# Side-chain replacements in a minibinder for a MarR family regulator

The target is a MarR family winged helix-turn-helix transcriptional regulator from Duodenibacillus.

Target sequence: MRTNKHTPSPAQELPRKIARLHALTRARIEALLAQHGITDIEPCHGDIFTVLFAEKSLPLTELAAKTHRCKSTVSVMVGRLVKAGWLQKTADPEDARRITVALTEKGRKIEGIFEAVSEALIKDLSAGFTEEELRVFEGLMDRMSGNFS

Starting binder: DERRRFYDFFQRFKKEFRREARKVIAKNGTTEEGRSRLRLLFHYVLSRSRRKEKNISSKYLLPLFFFLLDFLERLENGDDDDDDDFFRRRRR

The two are predicted to dock like this:
């Protein structure tokens, strides 16, 4: 190591290696979703699905609040997900300006796919490591992160 | 109900992460190093949150990771929809 003065130290490489692992993980998630036939759901849609998995339906304004997005942004995202068949919109009979959003039957199936992708990703990330190795790694990440507080 | 437990956990997690992320961004900016610190912060906040709310199933990893991916993409590309000025795009 010391005989090669062009080799960065482990500490100097850490930001780049963290970013690379993140990019590889992102690519794996995209591949897993594609295996289930899903190529039109993006990370920005994740909160929308999470809220709707927990709720039967809710007004667009409430969905915006729960996802911490303004109504116009959520309206655009919901519109795309409706066009793709994942969501449906219904106007409130008492007030046509109030739009209620719900999962379609097709959209309800996304929950199981998200669960399957989650489990597959964990299996991929942990492959080849002992439980003790993973525990040590978690502790090291916690210590590094603590330096930012 | 497991869905409700995760939903409540996730809302608290997002609030805590955003609070801590503001400190990291103020100190480090949005450079590649700053973004990598945010990636570590995500795991740190998640780990601490799981110790407080044990038995959150690993089957919810994807929604958590989507939140991180969305957060980092909005930070890089800018977004006028940011209540906390995290994502506001700089013109210069």
């Amino acid at each position: 190591m010391r005989t090669n003065k062009h080799t960065p130290s482990p500490a100097q490489e850490l930001p780049r290696k963290i970013a690379r692992l993140h990019a590889l993980t992102r690519a794996r998630i995209e591949a897993l979703l594609a295996q289930h036939g899903i190529t039109d759901i993006e990370p920005c849609h994740g909160d929308i699905f999470t809220v709707l998995f927990a709720e039967k339906s809710l007004p667009l304004t409430e969905l915006a609040a729960k996802t911490h997005r303004c109504k116009s942004t959520v309206s655009v995202m919901v519109g795309r997900l409706v066009k793709a068949g994942w969501l449906q919109k219904t106007a409130d009979p008492e007030d046509a300006r109030r739009i209620t959003v719900a999962l379609t039957e097709k959209g309800r199936k996304i929950e199981g796919i998200f669960e399957a992708v989650s489990e597959a990703l964990i299996k991929d990330l942990s492959a080849g490591f002992t439980e003790e190795e993973l525990r040590v790694f978690e502790g090291l990440m916690d210590r590094m992160s603590g330096n930012f507080s | 109900d497991e869905r409700r437990r995760f939903y409540d956990f996730f809302q608290r997690f997002k609030k805590e992460f955003r609070r801590e992320a503001r400190k990291v961004i103020a100190k480090n900016g949005t450079t590649e190093e700053g973004r990598s610190r945010l990636r570590l912060l995500f795991h740190y906040v998640l780990s601490r949150s799981r110790r407080k709310e044990k038995n959150i199933s690993s089957k919810y990893l994807l929604p958590l990771f989507f939140f991180l991916l969305d957060f980092l993409e909005r930070l890089e590309n800018g977004d006028d929809d940011d209540d906390d000025d995290f994502f506001r795009r700089r013109r210069r």

Every structure and binding outcome here was predicted from a model of the interface, not measured.

## Mutant 1: Phe66Trp/Leu69Phe/Asp83Asn

In the binder's third helix, Phe66 lay against target Leu33, Pro43, Gly46 and Phe114, and Leu69 against target His22, Arg26 and Pro43. Loop residue Asp83 had no steady partner. With these replacements, predicted affinity climbed.

Trp66 additionally reached target Ile41, Phe69 added target Thr25 and Ile29, and Asn83 hydrogen-bonded to the backbone of target Arg69. Larger rings may have filled this largely nonpolar surface better, though no replacement was tested alone. This mutant became the current lead.

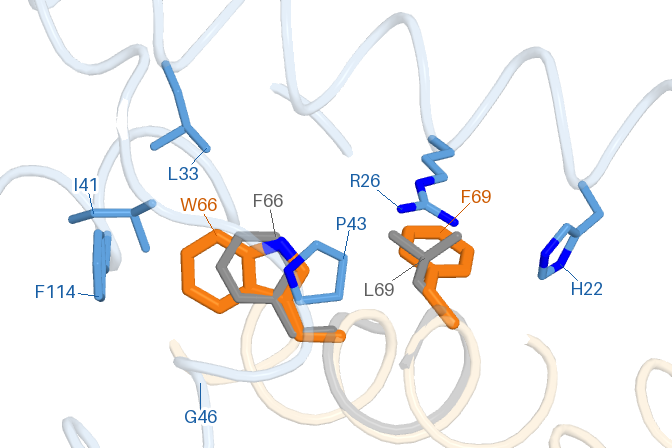
Phe66Trp/Leu69Phe near target His22, Ile41, Pro43 and Phe114, with old side chains gray, new ones orange and target residues blue. Each close-up shows one of several predicted models, with close polar atoms joined by dashes; the text counts only contacts that most of the models share.

## Mutant 2: Ser36Phe/Lys59His/Asp79Trp

Ser36, in the binder's second helix, touched target Pro15 and Ile18. In the loops, Lys59 formed a salt bridge with target Glu115, and Asp79 grazed target Arg69. The mutant was predicted to bind much like the current lead, which stayed.

Phe36 added target Leu14 and Phe148, while His59 traded the salt bridge for a hydrogen bond to target Glu119. Gains and losses may have cancelled.

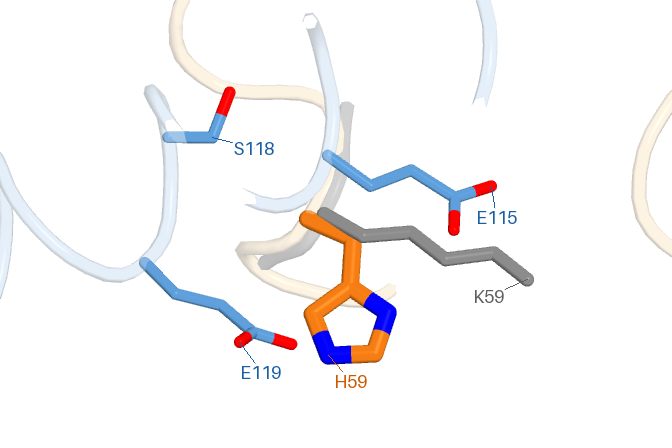
Lys59His beside target Glu115, Ser118 and Glu119.

## Mutant 3: Arg37Ala/Trp66Phe/Phe69Glu

Binder Arg37 touched target Phe148, while Trp66 and Phe69 both met target Pro43. Following the replacements, modelled binding was essentially unaltered.

Ala37 kept its contact, but Phe66 lost target Leu33 and Ile41. Glu69 formed a hydrogen bond to target His22 and a salt bridge with target Arg26, suggesting that polar pairing could stand in for ring packing there.

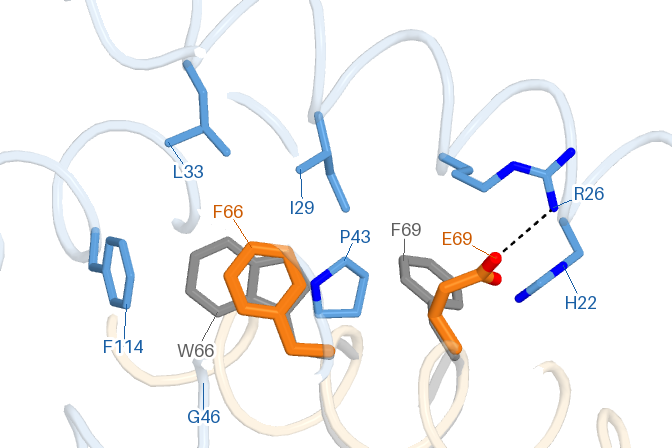
Trp66Phe/Phe69Glu among target His22, Arg26, Pro43 and Phe114.

## Mutant 4: Glu32Met/Lys59His/Phe69Tyr

Binder Glu32 had no steady partner, Lys59 paired with target Glu115, and Phe69 lay along the target helix from His22 to Ile29. The replacements were expected to leave binding about as it was.

Met32 reached target Arg16, His59 again swapped its salt bridge, and Tyr69 hydrogen-bonded to the backbone of target Arg26 but lost target Thr25. These were apparently even trades.

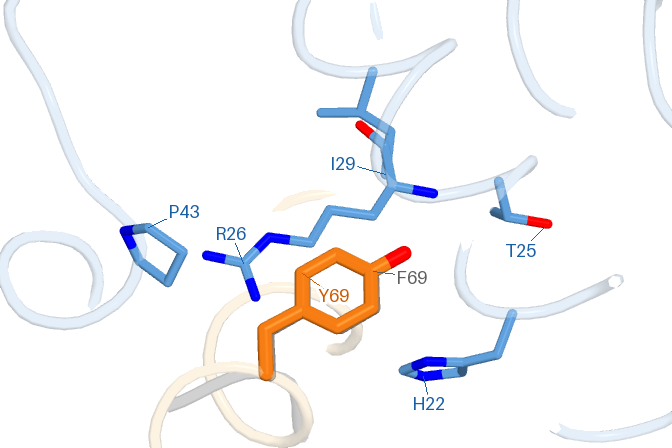
Phe69Tyr beside target His22, Thr25, Arg26 and Ile29.

## Mutant 5: Trp66Asn/Phe69Glu/Arg74Asp

Binder Trp66 and Phe69 covered the patch around target Pro43, and Arg74 sat near the like-charged target Arg69. In the model, these replacements seemed to diminish affinity sharply.

The binder could not be placed reliably, leaving its contacts unknown. Because Glu69 had been tolerated earlier, suspicion fell on the small, polar Asn66 facing a nonpolar pocket, although Asp74 could have contributed.

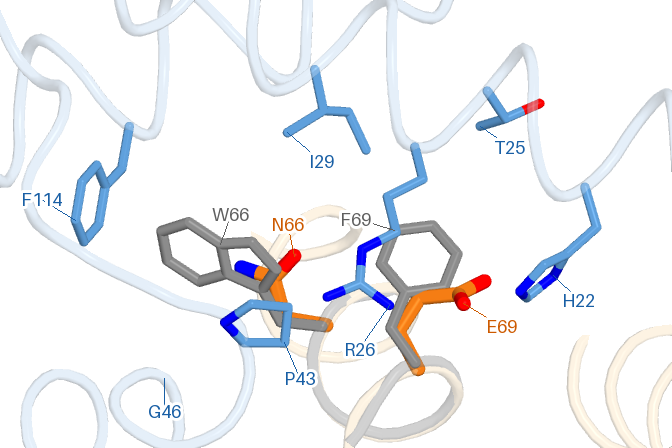
Trp66Asn/Phe69Glu laid onto the current lead's pose, near target Arg26, Pro43 and Phe114.

## Mutant 6: Arg3Glu/Phe10Ile/Arg18Lys

In the binder's first helix, Arg3 paired with target Glu111, Phe10 rested on target Thr50, and Arg18 brushed target His68. With these replacements, predicted affinity was preserved.

Ile10 and Lys18 kept similar contacts, while Glu3 faced a like charge in target Glu111. That salt bridge therefore appeared dispensable.

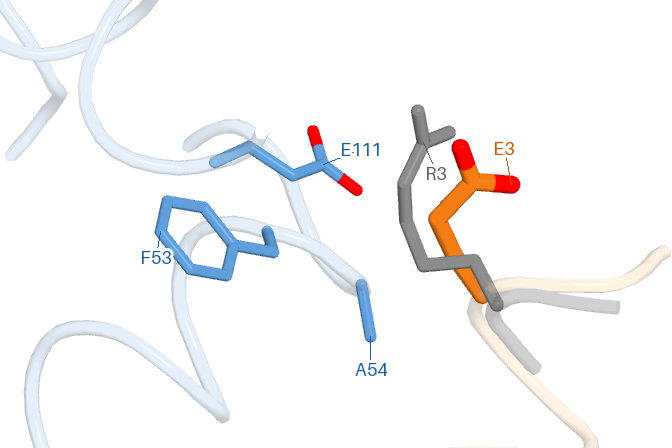
Arg3Glu near target Phe53, Ala54 and Glu111.

## Mutant 7: Arg4Met/Leu68Thr/Glu73Lys

Binder Arg4 and Glu73 formed salt bridges with target Glu55 and Arg26, respectively, and Leu68 touched target His22. This mutant was predicted to bind the target worse.

Met4 settled against target Ala54, but Thr68 and Lys73 had no steady partners. Losing both charge pairs along with the leucine's packing was the likely cost, though their shares could not be separated.

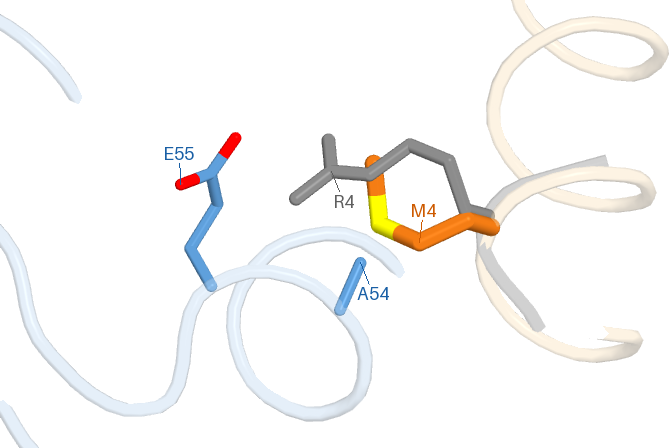
Arg4Met beside target Ala54 and Glu55.

## Mutant 8: Leu61Met/Phe65Asn/Leu68Ala

Along the binder's third helix, Leu61 touched target Ser118, Leu121 and Ile122; Phe65 met target Thr25, Ile29 and Leu121; and Leu68 met target His22. Following the replacements, computed binding was reduced.

Neither Met61 nor Asn65 reached target Leu121, and Ala68 made no steady contact. Thinning this hydrophobic face probably left less nonpolar surface buried.

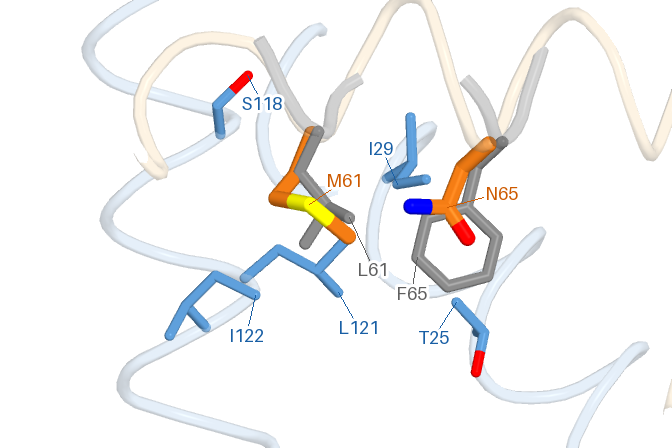
Leu61Met/Phe65Asn among target Thr25, Ile29, Leu121 and Ile122.

## Mutant 9: Arg3Phe/Arg4Tyr/Trp66Gln

Binder Arg3 and Arg4 paired with target Glu111 and Glu55, and Trp66 occupied the pocket by target Phe114. The replacements were expected to weaken binding greatly.

No trustworthy arrangement of the complex emerged. As in mutant 5, a polar amide at position 66 was a plausible cause, though removing both arginines may have added to it.

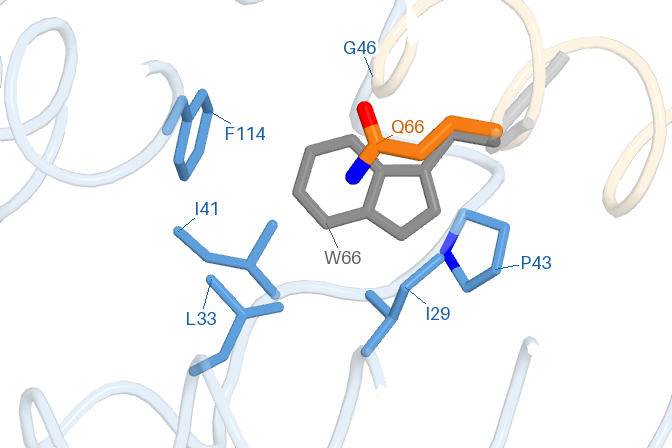
Trp66Gln laid onto the current lead's pose, near target Leu33, Ile41 and Phe114.

## Mutant 10: Arg18Tyr/Trp66Phe/Asn83Asp

Binder Arg18 grazed target His68, Trp66 reached target Ile41, and Asn83 lay along target His68, Arg69 and Cys70. The replacements seemed to leave predicted affinity intact.

Tyr18 had no steady partner, Phe66 lost target Ile41, and Asp83 kept only target Cys70. Two of mutant 1's replacements were thus undone at little cost, suggesting that neither was essential.

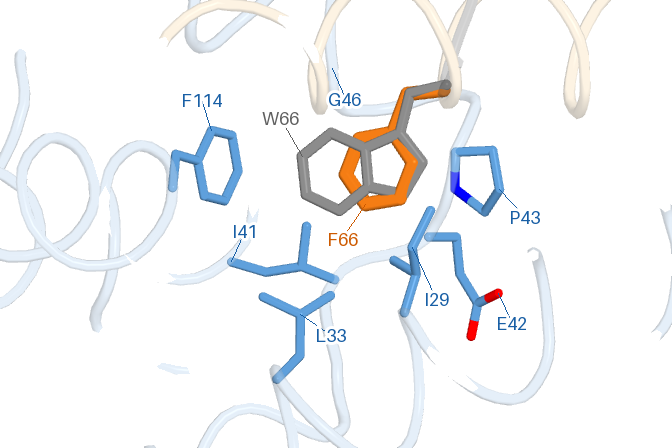
Trp66Phe among target Leu33, Ile41, Pro43 and Phe114.

## Mutant 11: Ser36Phe/Lys54Pro/Glu73Asp

Binder Ser36 hydrogen-bonded to the backbone of target Pro15, loop residue Lys54 had no steady contact, and Glu73 paired with target Arg26. With these replacements, modelled affinity climbed.

Phe36 nestled among target Leu14, Pro15, Ile18 and Phe148, Asp73 kept the salt bridge, and Pro54 gained no partner. The ring plausibly suited that hydrophobic patch, yet it had brought no net gain in mutant 2. Its companions probably mattered, perhaps through proline stiffening the loop. This mutant became the current lead.

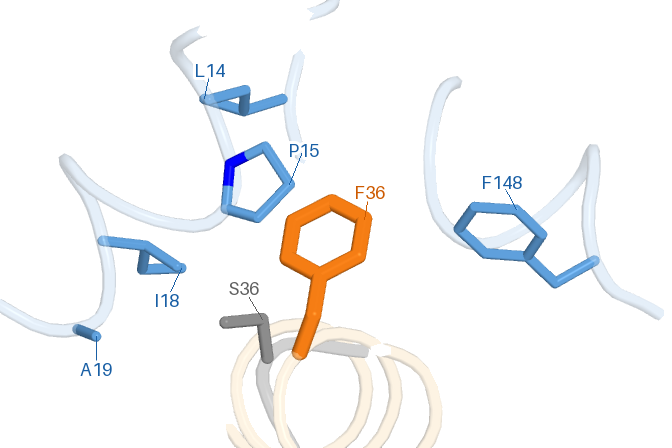
Ser36Phe among target Leu14, Pro15, Ile18 and Phe148.

## Mutant 12: Arg39Tyr/Tyr44Ser/Trp66Phe

Binder Arg39 touched target Ile18, Ala19 and His22, Tyr44 rested on target Ser145, and Trp66 filled its pocket. The mutant was predicted to bind about as well as the current lead.

Tyr39 kept the packing but lost a hydrogen bond to target His22, and Ser44 made only glancing contact. Phe66 still met target Ile29, Leu33 and Pro43, so the smaller ring again seemed sufficient.

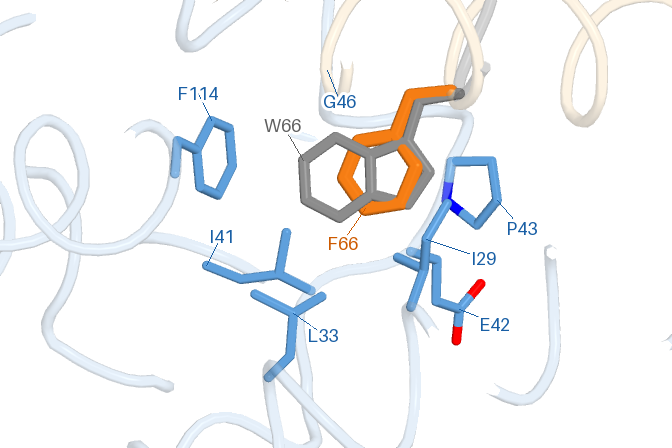
Trp66Phe near target Ile29, Leu33, Glu42 and Pro43.

## Mutant 13: Arg18Phe/Phe65Leu/Asn83Asp

Binder Arg18 touched target His68, Phe65 met target Thr25 and Leu121, and Asn83 bonded to the backbone of target Arg69. Following the replacements, predicted binding was essentially unaltered.

Phe18 kept its partner, Asp83 lost the bond, and Leu65 shifted to target Ile29. Unlike asparagine in mutant 8, leucine kept position 65 hydrophobic, which may have been enough.

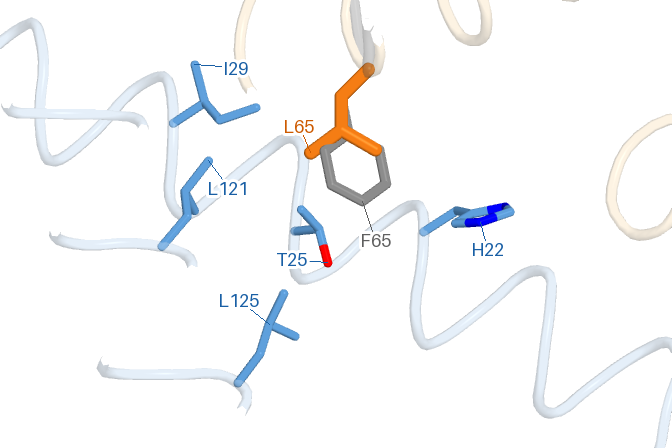
Phe65Leu near target Thr25, Ile29 and Leu121.

## Mutant 14: Gln11Asn/Glu33Met/Phe36Tyr

Binder Gln11 and Glu33 skimmed target Lys66 and Phe148, respectively, while Phe36 covered the patch around target Pro15. The replacements were expected to leave binding much as it was.

Asn11 lost touch, Met33 leaned on target Phe148, and Tyr36 retained the ring's partners. Its added hydroxyl apparently offered little.

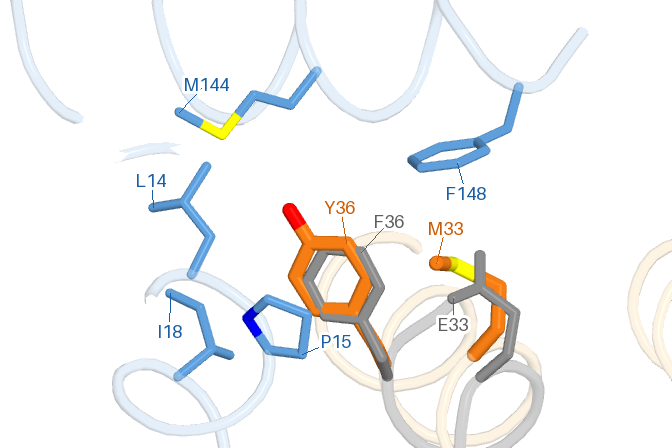
Glu33Met/Phe36Tyr beside target Leu14, Pro15, Ile18 and Phe148.

## Mutant 15: Gln11Glu/Asp70Lys/Asp80Tyr

Binder Gln11 brushed target Lys66, Asp70 paired with target Arg69, and Asp80 had no steady partner. The replacements seemed to leave computed affinity intact.

Glu11 and Tyr80 made little or no contact. Lys70 formed a new salt bridge with target Asp47, so the charge reversal was probably tolerated because partners of both signs lay within reach.

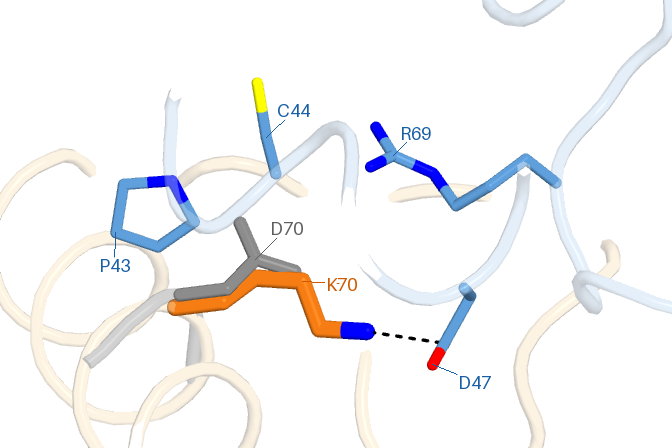
Asp70Lys among target Pro43, Cys44, Asp47 and Arg69.

## Mutant 16: His43Trp/Ser58Trp/Lys59Tyr

Binder His43 contacted target His22 and Met141, Ser58 grazed target Ser118 and Ile122, and Lys59 paired with target Glu115. With these replacements, predicted affinity slipped.

Trp43 kept its partners, Trp58 rested on target Ile122, and Tyr59 gave up the salt bridge. Mutants carrying His59 had tolerated losing that bridge, so the contacts did not clearly explain the decline. The added bulk may have fitted poorly.

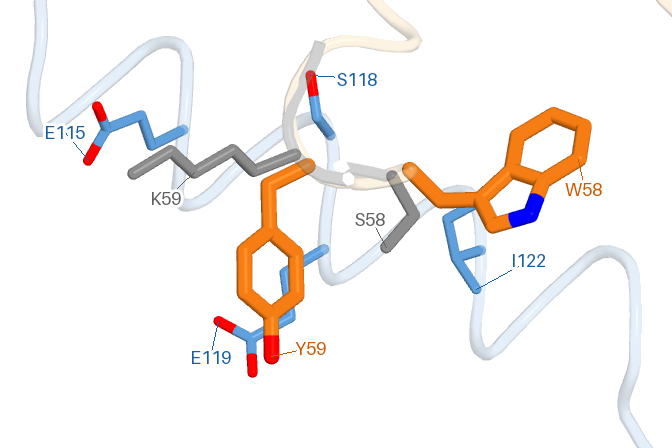
Ser58Trp/Lys59Tyr beside target Glu115, Ser118, Glu119 and Ile122.

## Mutant 17: Gln11Asn/Tyr44His/Asp81Tyr

Binder Gln11 skimmed target Lys66, Tyr44 touched target Ser145, and Asp81 contacted target Arg69 and Cys70. The model had this mutant binding much like the current lead.

His44 gained a hydrogen bond to target Asp142, while Asn11 and Tyr81 had no steady partners. The new bond may have offset those losses.

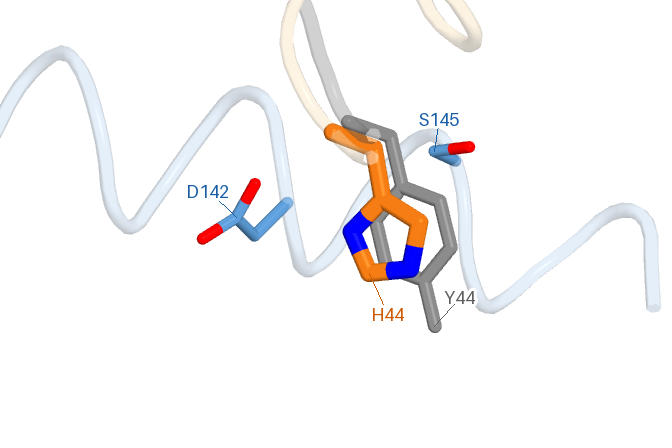
Tyr44His beside target Asp142 and Ser145.

## Mutant 18: Phe10Tyr/Gln11Ser/Asp82Ala

Binder Phe10 rested on target Thr50, while Gln11 and Asp82 grazed target Lys66 and Cys70. Following the replacements, modelled binding was about the same.

Ser11 and Ala82 lost touch. Tyr10 hydrogen-bonded to target Asp47, but binder Lys14 stopped packing against that residue, so one contact may simply have displaced another.

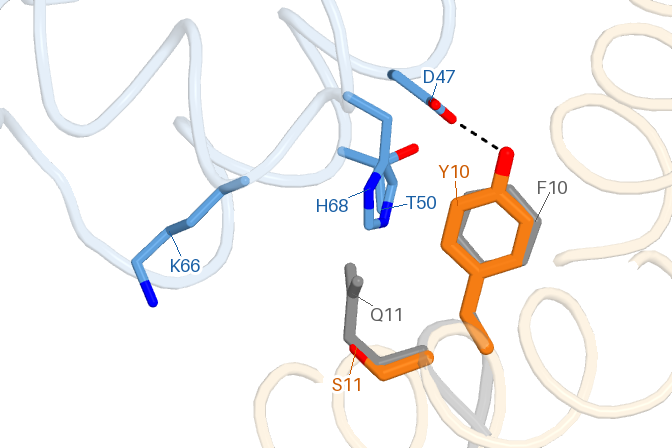
Phe10Tyr/Gln11Ser near target Asp47, Thr50, Lys66 and His68.

## What this target wants from a binder

The best predicted design was mutant 11, which carried Phe66Trp/Leu69Phe/Asp83Asn together with Ser36Phe/Lys54Pro/Glu73Asp.

Final binder: DERRRFYDFFQRFKKEFRREARKVIAKNGTTEEGRFRLRLLFHYVLSRSRRKEPNISSKYLLPLFWFLFDFLDRLENGDDDDNDDFFRRRRR

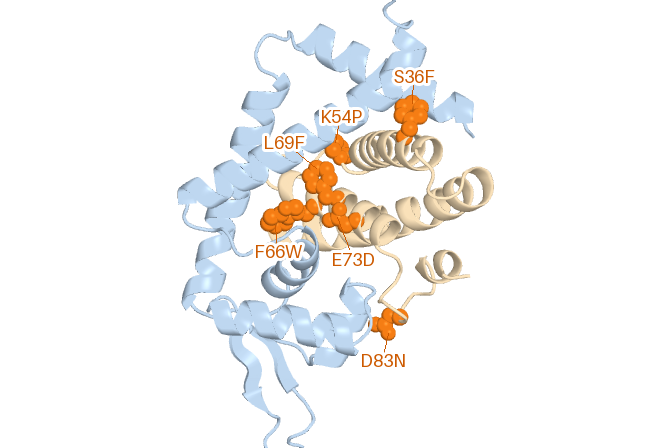
The final complex, with the target pale blue, the binder pale orange and side chains that differ from the start as orange spheres.

The predictions favor a hydrophobic face on the binder's third helix: leucines at 61, 62 and 68, phenylalanine or leucine at 65, and tryptophan or phenylalanine at 66 for the pocket around target Pro43 and Phe114. Binder position 69 accepts either an aromatic ring or a glutamate that pairs with target Arg26. On the second helix, an aromatic residue at 36 suits the patch around target Pro15 and Phe148.

Around this core, the predictions favor an acid at binder position 73, facing target Arg26, and possibly arginine at 4, facing target Glu55. Binder positions 10, 11, 18, 44 and 70 tolerated the replacements tried.

The predictions argue most strongly against a polar amide at 66. They also disfavor smaller or polar residues at 65 and 68, lysine at 73, and bulky aromatics at 43, 58 and 59 together. Because replacements always came in groups, each of these preferences remains an inference.